User: The target is a WXG100 family type VII secretion target from Nonomuraea: MEMQGVTYSVSQINGLAGAMGELADRVQDVAGRYDTTSAATCTALSDDDYGRGYWQKNGPRLEAIGLGLRLLVQAAQREEGRLSLASFTYGQADPGH

The starting antibody Fv, numbered sequentially along each chain, is: VH: QVQLTESGPGLVAPSQSLSITCTVSGFSFSGLTVHWVRQPPGKGLEWLVVILYSDLIFYNSALKSRLSISKDNSKSQVFLKMNSLQTDDTAMYYCARLSSLQYWGQGTTLTVSS VL: DIELTQSPATLSVTPGDSVSLSCRASQSVAAFLHWYQQKSHESPRLLIKYATTLESGIPSRFSGSGSGTDFTLSINSVETEDFGMYFCQQSLQYPFTFGGGTKLEIK

Folding the sequences together gives this model.
Amino acid sequence: MEMQGVTYSVSQINGLAGAMGELADRVQDVAGRYDTTSAATCTALSDDDYGRGYWQKNGPRLEAIGLGLRLLVQAAQREEGRLSLASFTYGQADPGH
Amino acid sequence: QVQLTESGPGLVAPSQSLSITCTVSGFSFSGLTVHWVRQPPGKGLEWLVVILYSDLIFYNSALKSRLSISKDNSKSQVFLKMNSLQTDDTAMYYCARLSSLQYWGQGTTLTVSS
Amino acid sequence: DIELTQSPATLSVTPGDSVSLSCRASQSVAAFLHWYQQKSHESPRLLIKYATTLESGIPSRFSGSGSGTDFTLSINSVETEDFGMYFCQQSLQYPFTFGGGTKLEIK
Repeated sequence: MEMQGVTYSVSQINGLAGAMGELADRVQDVAGRYDTTSAATCTALSDDDYGRGYWQKNGPRLEAIGLGLRLLVQAAQREEGRLSLASFTYGQADPGH
Repeated sequence: QVQLTESGPGLVAPSQSLSITCTVSGFSFSGLTVHWVRQPPGKGLEWLVVILYSDLIFYNSALKSRLSISKDNSKSQVFLKMNSLQTDDTAMYYCARLSSLQYWGQGTTLTVSS
Repeated sequence: DIELTQSPATLSVTPGDSVSLSCRASQSVAAFLHWYQQKSHESPRLLIKYATTLESGIPSRFSGSGSGTDFTLSINSVETEDFGMYFCQQSLQYPFTFGGGTKLEIK
């Protein structure tokens, strides 16, 4: 969201902050379920030719997804924080809105 | 049944290096991440390092310059090394696995003393 | 690094009391917060994962709540086997970090 050259009301910025907060909540739920499923898969696979083959083929991709989901949670939370600060700051500076 | 067992030298002199091994027994080593955590006597837990499946490594920020970690998948072993030991490195050293640290070894004691 | 602050440092109770232990993060860890119990001369044991999920085999008197920066572990009707140390840990961001711990002891 850019505020440069575009006028937003405090109410609109608060709405965007709320929506980003909801997005962060949904992403963290997905990330938690992914971690739980990955842990269950790891526990369920035997350390035999099948299990070793599975991890050789899929390990790097599954690891990358897990790391990426955690980074996405952090990014969504950071953007929610920026919008909330912007709403507070503009509310103090522009009482006509 | 999955078990983790740490083994190490027990007693080491200051300025020397630590080398400890985590051996995973049972059927679920492949594809796992392995963490090291330590606990000084009577104190809390300190996360040290993780090695991921792809050999990507993340370190405790304060200890990064002194730590190294490696693994041997064929032996189901992870190796922790720590250089320049000081007396305040005296602690129980644990290996643990999975991101929520569900499985812990029994720990191995390191004492750093002259 | 994300700092976790546990309070109180020590909590003295009588068996049968209900208690709450606090963990506060220096920045949001979302729900990536886990609780461990450690009894004397034992390894830590996972109690609660992802803030609220009870680990298999853990008694239902344990529960977790919170999200973001403020988390609580609750024990309804403390039993004698519950005395020991309790730690929180975040797994959102490397390096992972632990709280300083809360000692639950008999009054």

Where does it sit?

Expert: All structures and outcomes here are computed predictions, not assay results. The antibody lies across the target's helices, with heavy CDR-H2 against W55, G59, P60, E63 and L67. The light loops cover target Q28 to D35 and R70 to Q77.

User: What does light F32Y/Y94L do?

Expert: Light F32 in CDR-L1 rests against target Q28, A31, R70 and V73, while Y94 in CDR-L3 grazes target L67. Predicted affinity is lower, so the start remains the working design. In a different pose, light Y32 hydrogen-bonds to target D35 and the A31 and G32 backbone, and light L94 meets target L67 and L71. The added hydroxyl may not fit the original arrangement, though either mutation could be responsible.

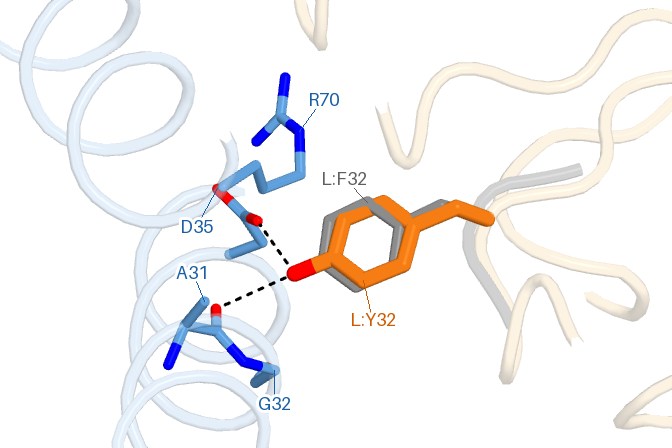
Light F32Y near target A31, G32, D35 and R70, with the old binder overlaid on the new pose (old side chain gray, new orange, target blue). These views use one predicted model apiece and draw its polar contacts as dashes; the text follows the consensus of the predictions, so the two can differ.

User: And light A30H/A31H?

Expert: Both CDR-L1 alanines touch target Q28, light A31 through its backbone. The modelled interaction gets far weaker. No reliable pose emerges, so crowding by adjacent imidazole rings is only a guess.

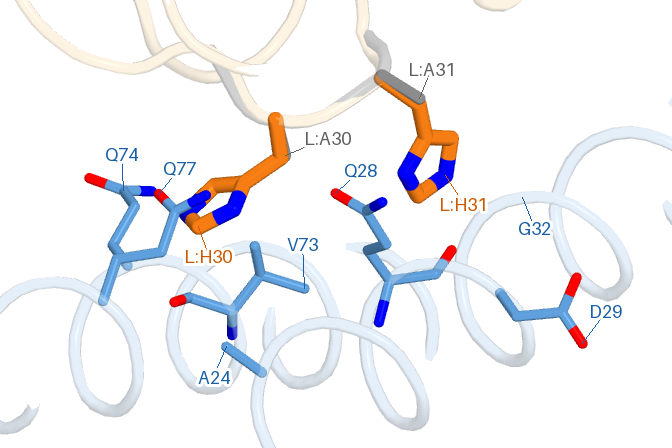
Light A30H/A31H overlaid on the earlier pose, near target Q28, D29 and G32.

User: How about light A31Y/S91D?

Expert: Light A31 has that backbone bond to target Q28, and S91 in CDR-L3 brushes target R70. This pair is expected to enhance affinity and becomes the working design. Light Y31 keeps the bond, adds one to the target Q28 backbone and lies against Q28 and G32. Light D91 forms a salt bridge and a backbone hydrogen bond with target R70, and heavy L101 now reaches target T43. A ring covering glycine's exposed surface and a complementary charge could both contribute.

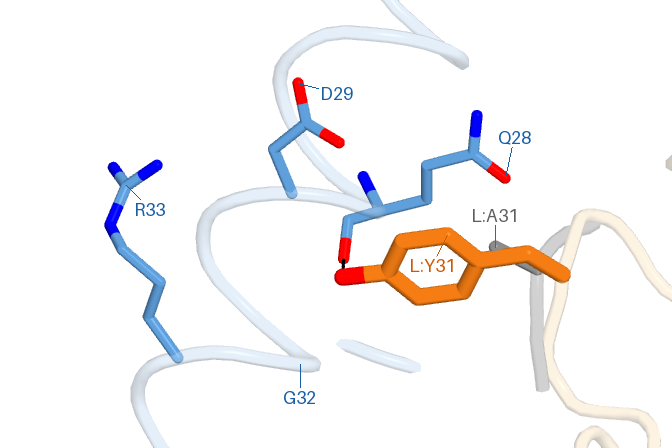
Light A31Y beside target Q28, D29, G32 and R33.

User: What happens with heavy S100G and light Y31E?

Expert: Heavy S100 in CDR-H3 hydrogen-bonds to the target D35 backbone, and light Y31 covers target Q28 and G32. Predicted affinity is much lower, with no dependable placement. Glutamate gives up the ring and brings negative charge near target D29, while glycine removes a hydroxyl; either could be costly.

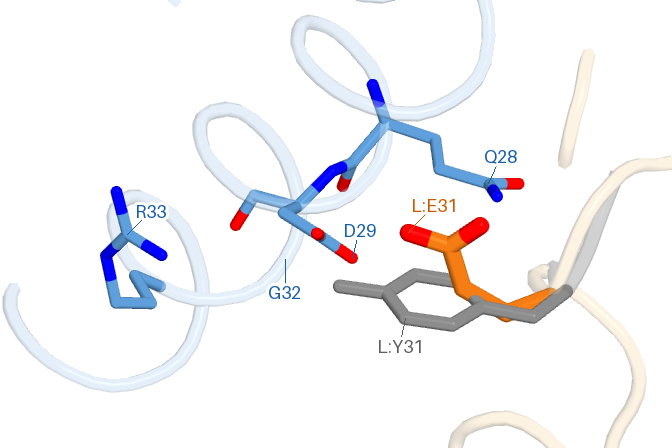
Light Y31E overlaid on the earlier pose, beside target Q28, D29 and G32.

User: And heavy L52K/Y53V?

Expert: In CDR-H2, L52 leans on target E63 and L67, and heavy Y53 spreads over target W55, G59 and P60, hydrogen-bonding to the W55 backbone. This candidate is expected to be a far weaker binder. Its position is unresolved, but valine probably cannot span the ring's surface, and lysine may suit target L67 poorly.

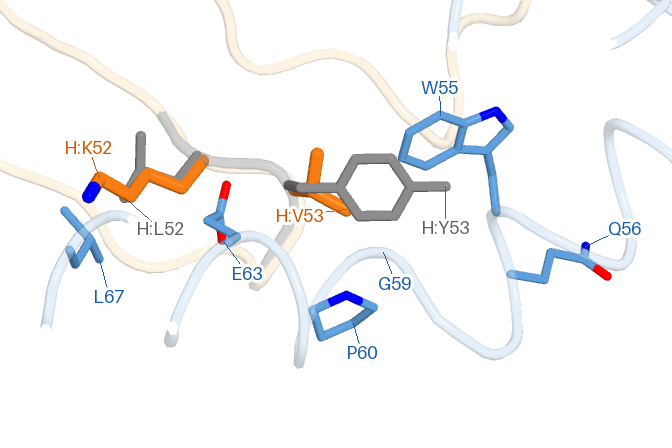
Heavy L52K/Y53V overlaid on the earlier pose, near target W55, P60, E63 and L67.

User: What about light D91N/P95T?

Expert: Light D91 pairs with target R70, whereas P95, also in CDR-L3, has no lasting contact. The candidate is far inferior by the score and finds no convincing pose. Asparagine cannot form the salt bridge, and losing proline may loosen the loop, but the effects cannot be separated.

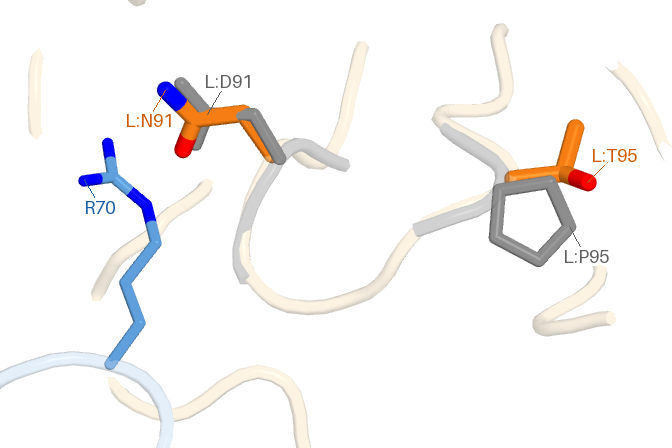
Light D91N/P95T with target R70.

User: How do heavy F29K and light F32R fare?

Expert: Heavy F29 in CDR-H1 has no regular partner on the target, while light F32 sits against target Q28, A31 and R70. These mutations are expected to reduce affinity sharply, and the placement becomes uncertain. The new arginine may repel target R70, and heavy F29 may be needed to support its own loop.

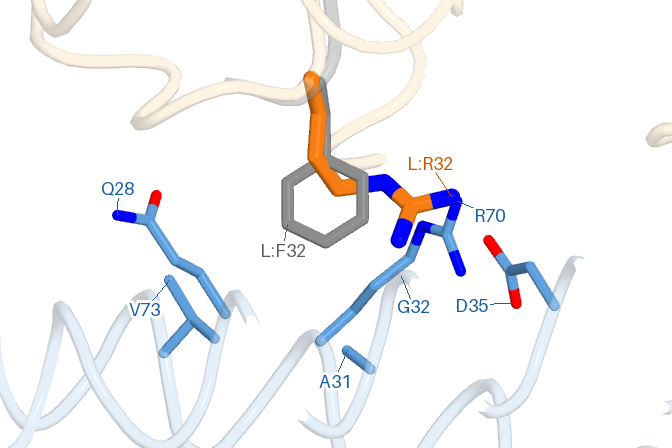
Light F32R overlaid on the earlier pose, among target Q28, A31, D35 and R70.

User: What of heavy S30T with light S28R?

Expert: Heavy S30 in CDR-H1 makes no consistent contact, and light S28 in CDR-L1 hydrogen-bonds to target Q77. The modelled interaction gets weaker. Heavy T30 touches target C42, while light R28 rests on target Q77 and forms a salt bridge with E80. Losing the Q77 hydrogen bond may matter, but the added contacts do not explain the decline.

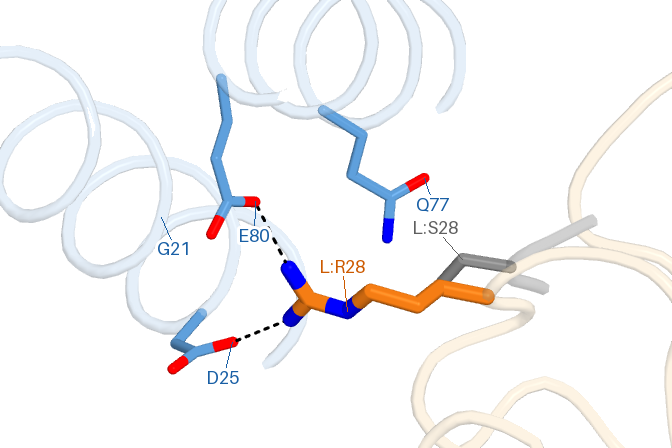
Light S28R near target Q77 and E80.

User: And heavy S54T with light L92I?

Expert: Heavy S54 in CDR-H2 hydrogen-bonds to target E63 through both hydroxyl and backbone. Light L92 in CDR-L3 nestles among target R70, V73 and Q74. Predicted affinity is far lower, and no trustworthy pose results. Both replacements branch next to the backbone, which may disturb a close fit despite their similar chemistry.

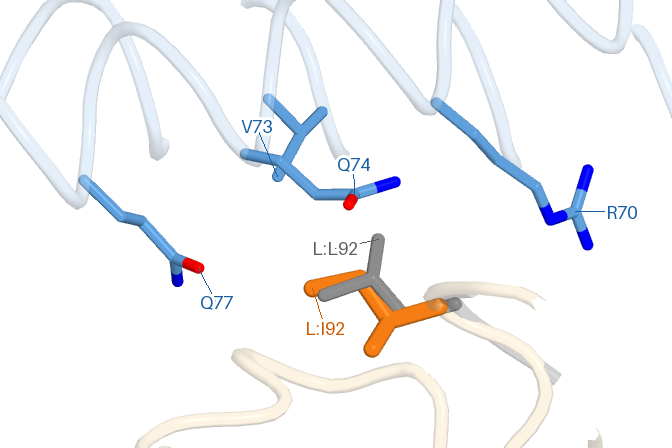
Light L92I overlaid on the earlier pose, beside target R70, V73 and Q74.

User: What comes of heavy F29R with light Q93N?

Expert: Heavy F29 has no stable target contact, and light Q93 in CDR-L3 touches target Q74. The result is expected to be a much weaker binder. Heavy R29 reaches target R52 and W55, light N93 still meets target Q74, and heavy L101 leaves target T43. Both candidates with a positive charge at heavy 29 fare badly, suggesting a structural role for phenylalanine or repulsion from target R52, although each carries another mutation.

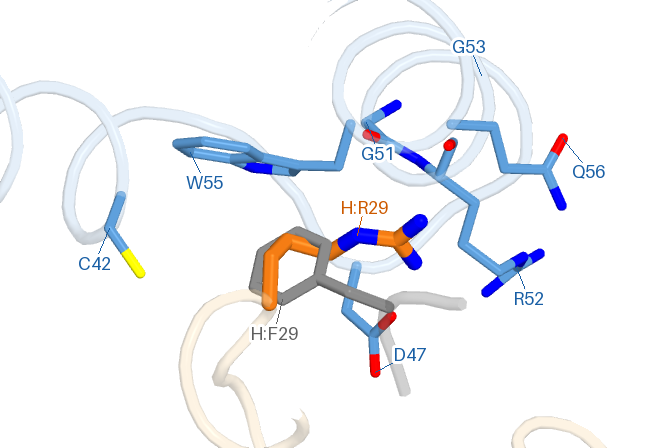
Heavy F29R near target C42, R52 and W55.

User: How about heavy T33G/S99Q?

Expert: Heavy T33 in CDR-H1 skims target E63, and S99 in CDR-H3 has no persistent contact. This candidate is superior by the score and becomes the working design. Heavy G33 holds no contact, and Q99 only grazes target D35 and R70, so direct contacts explain little. The loops may simply settle better against the target.

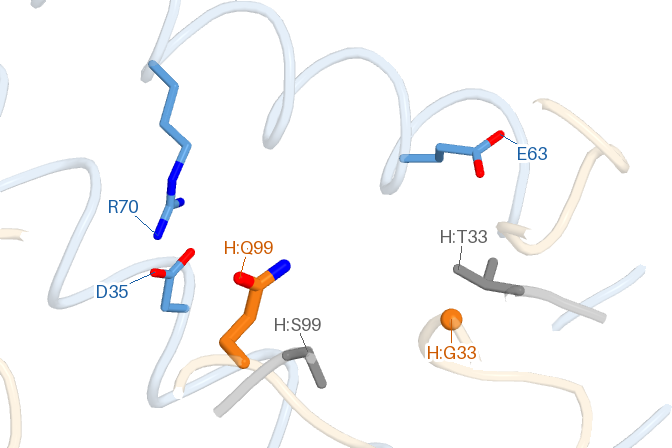
Heavy T33G/S99Q with target D35, E63 and R70.

User: And heavy Q99R with light F96H?

Expert: Heavy Q99 lies at the edge of target D35 and R70, while light F96 in CDR-L3 has no settled contact. The modelled interaction gets much weaker. The pose changes, with heavy R99 touching target G21 and forming a salt bridge with E80; light H96 remains unengaged. Arginine may be unwelcome near target R70, or histidine may disturb how the antibody chains pair.

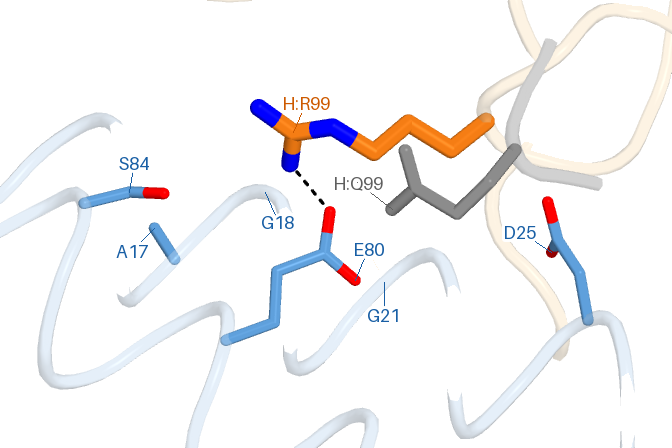
Heavy Q99R near target G21 and E80, with the old binder overlaid on the new pose.

User: What does heavy G31Y/L52T do?

Expert: Heavy G31 in CDR-H1 brushes target C42 and W55, and heavy L52 rests on target E63 and L67. The pair is expected to reduce affinity. Heavy Y31 meets target W55, and heavy T52 hydrogen-bonds to target E63 but loses L67. Light Y31 gains target D29, and light D91 no longer sits near the like charge of target D35. Lost hydrophobic contact may outweigh these gains, consistent with the candidate containing heavy L52K.

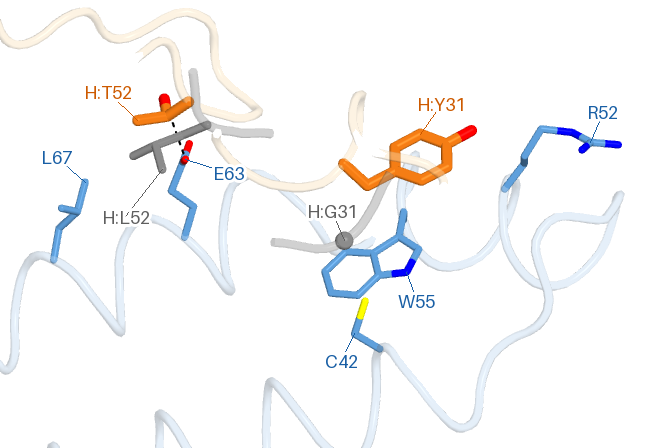
Heavy G31Y/L52T beside target W55, E63 and L67.

User: What about heavy S28K/S30W?

Expert: In the working design, heavy S28 in CDR-H1 makes backbone-to-backbone hydrogen bonds with target C42 and L45 and also bonds to W55, which heavy S30 now touches. Predicted affinity is about the same, so the working design stays. Heavy K28 runs along target C42 and L45 to D47, while heavy W30 contacts target L45, G51, R52 and W55 and bonds to D47. However, heavy F27 stops packing against target C42, as does light Y50 against target D35, so gains and losses may cancel.

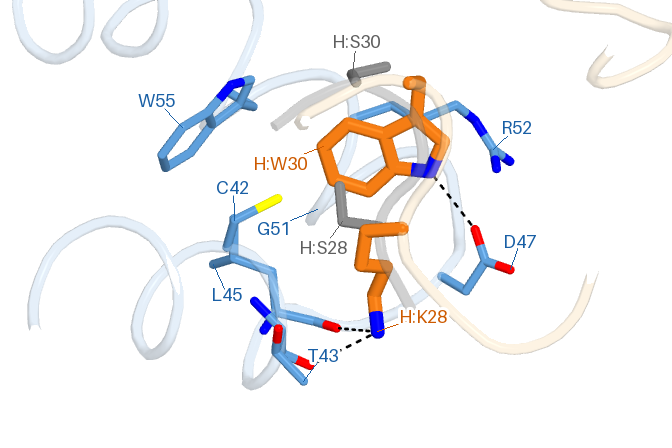
Heavy S28K/S30W among target C42, L45, D47 and W55.

User: And heavy L56M with light S28N?

Expert: Heavy L56 in CDR-H2 just reaches target L67, and light S28 bonds to target Q77. The modelled interaction is essentially unchanged, and neither mutation is kept. Heavy M56 lies against target L67, while light N28 preserves the hydrogen bond to target Q77. Both plausibly fill much the same roles as before.

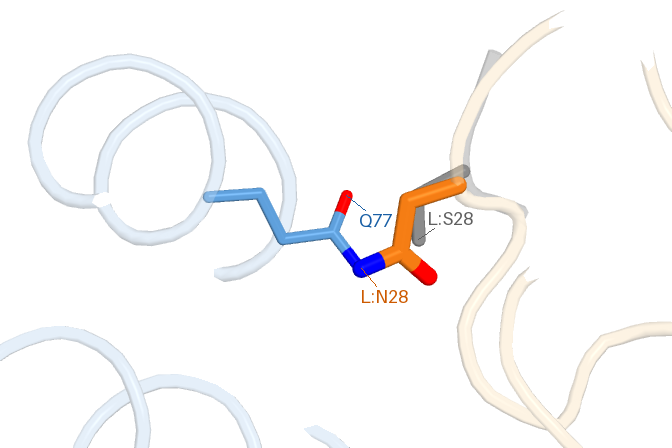
Light S28N with target Q77.

User: Which design is best overall?

Expert: It carries light A31Y/S91D and heavy T33G/S99Q: VH: QVQLTESGPGLVAPSQSLSITCTVSGFSFSGLGVHWVRQPPGKGLEWLVVILYSDLIFYNSALKSRLSISKDNSKSQVFLKMNSLQTDDTAMYYCARLQSLQYWGQGTTLTVSS VL: DIELTQSPATLSVTPGDSVSLSCRASQSVAYFLHWYQQKSHESPRLLIKYATTLESGIPSRFSGSGSGTDFTLSINSVETEDFGMYFCQQDLQYPFTFGGGTKLEIK

Its predicted affinity is far higher than the start's, and the interface is modelled with moderate confidence.

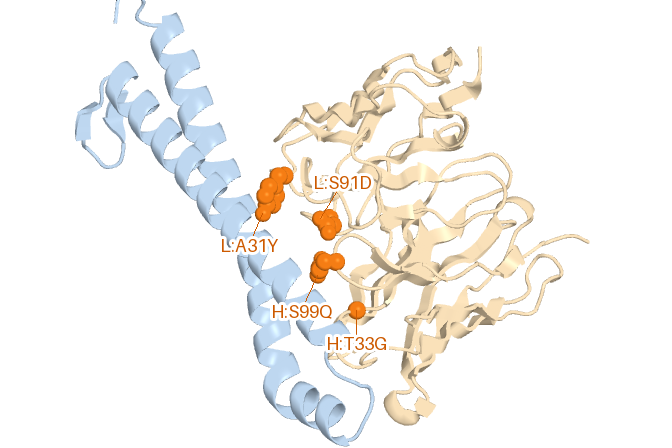
The final complex, with the target pale blue, the binder pale orange and side chains differing from the start as orange spheres.

User: What does this target want from a binder?

Expert: On the light chain, the predictions favor tyrosine at 31 over target Q28 and G32, phenylalanine at 32 against target A31 and R70, aspartate at 91 pairing with target R70, and leucine at 92 beside target V73 and Q74. Light Y50 bonds to target D35, and a small polar residue at light 28 suits target Q77.

On the heavy chain, they favor leucine at 52 against target L67, tyrosine at 53 across target W55, G59 and P60, and serine at 54 bonding to target E63. Heavy G33 and Q99 help as a pair, and CDR-H1 lies along target C42 and L45, where larger side chains at heavy 28 and 30 bring no net gain.

The predictions argue against replacing the aromatic residues with charged ones, placing positive charge near target R70, or adding branching next to the backbone at close contacts. Because mutations come in pairs, these preferences remain inferences about individual positions.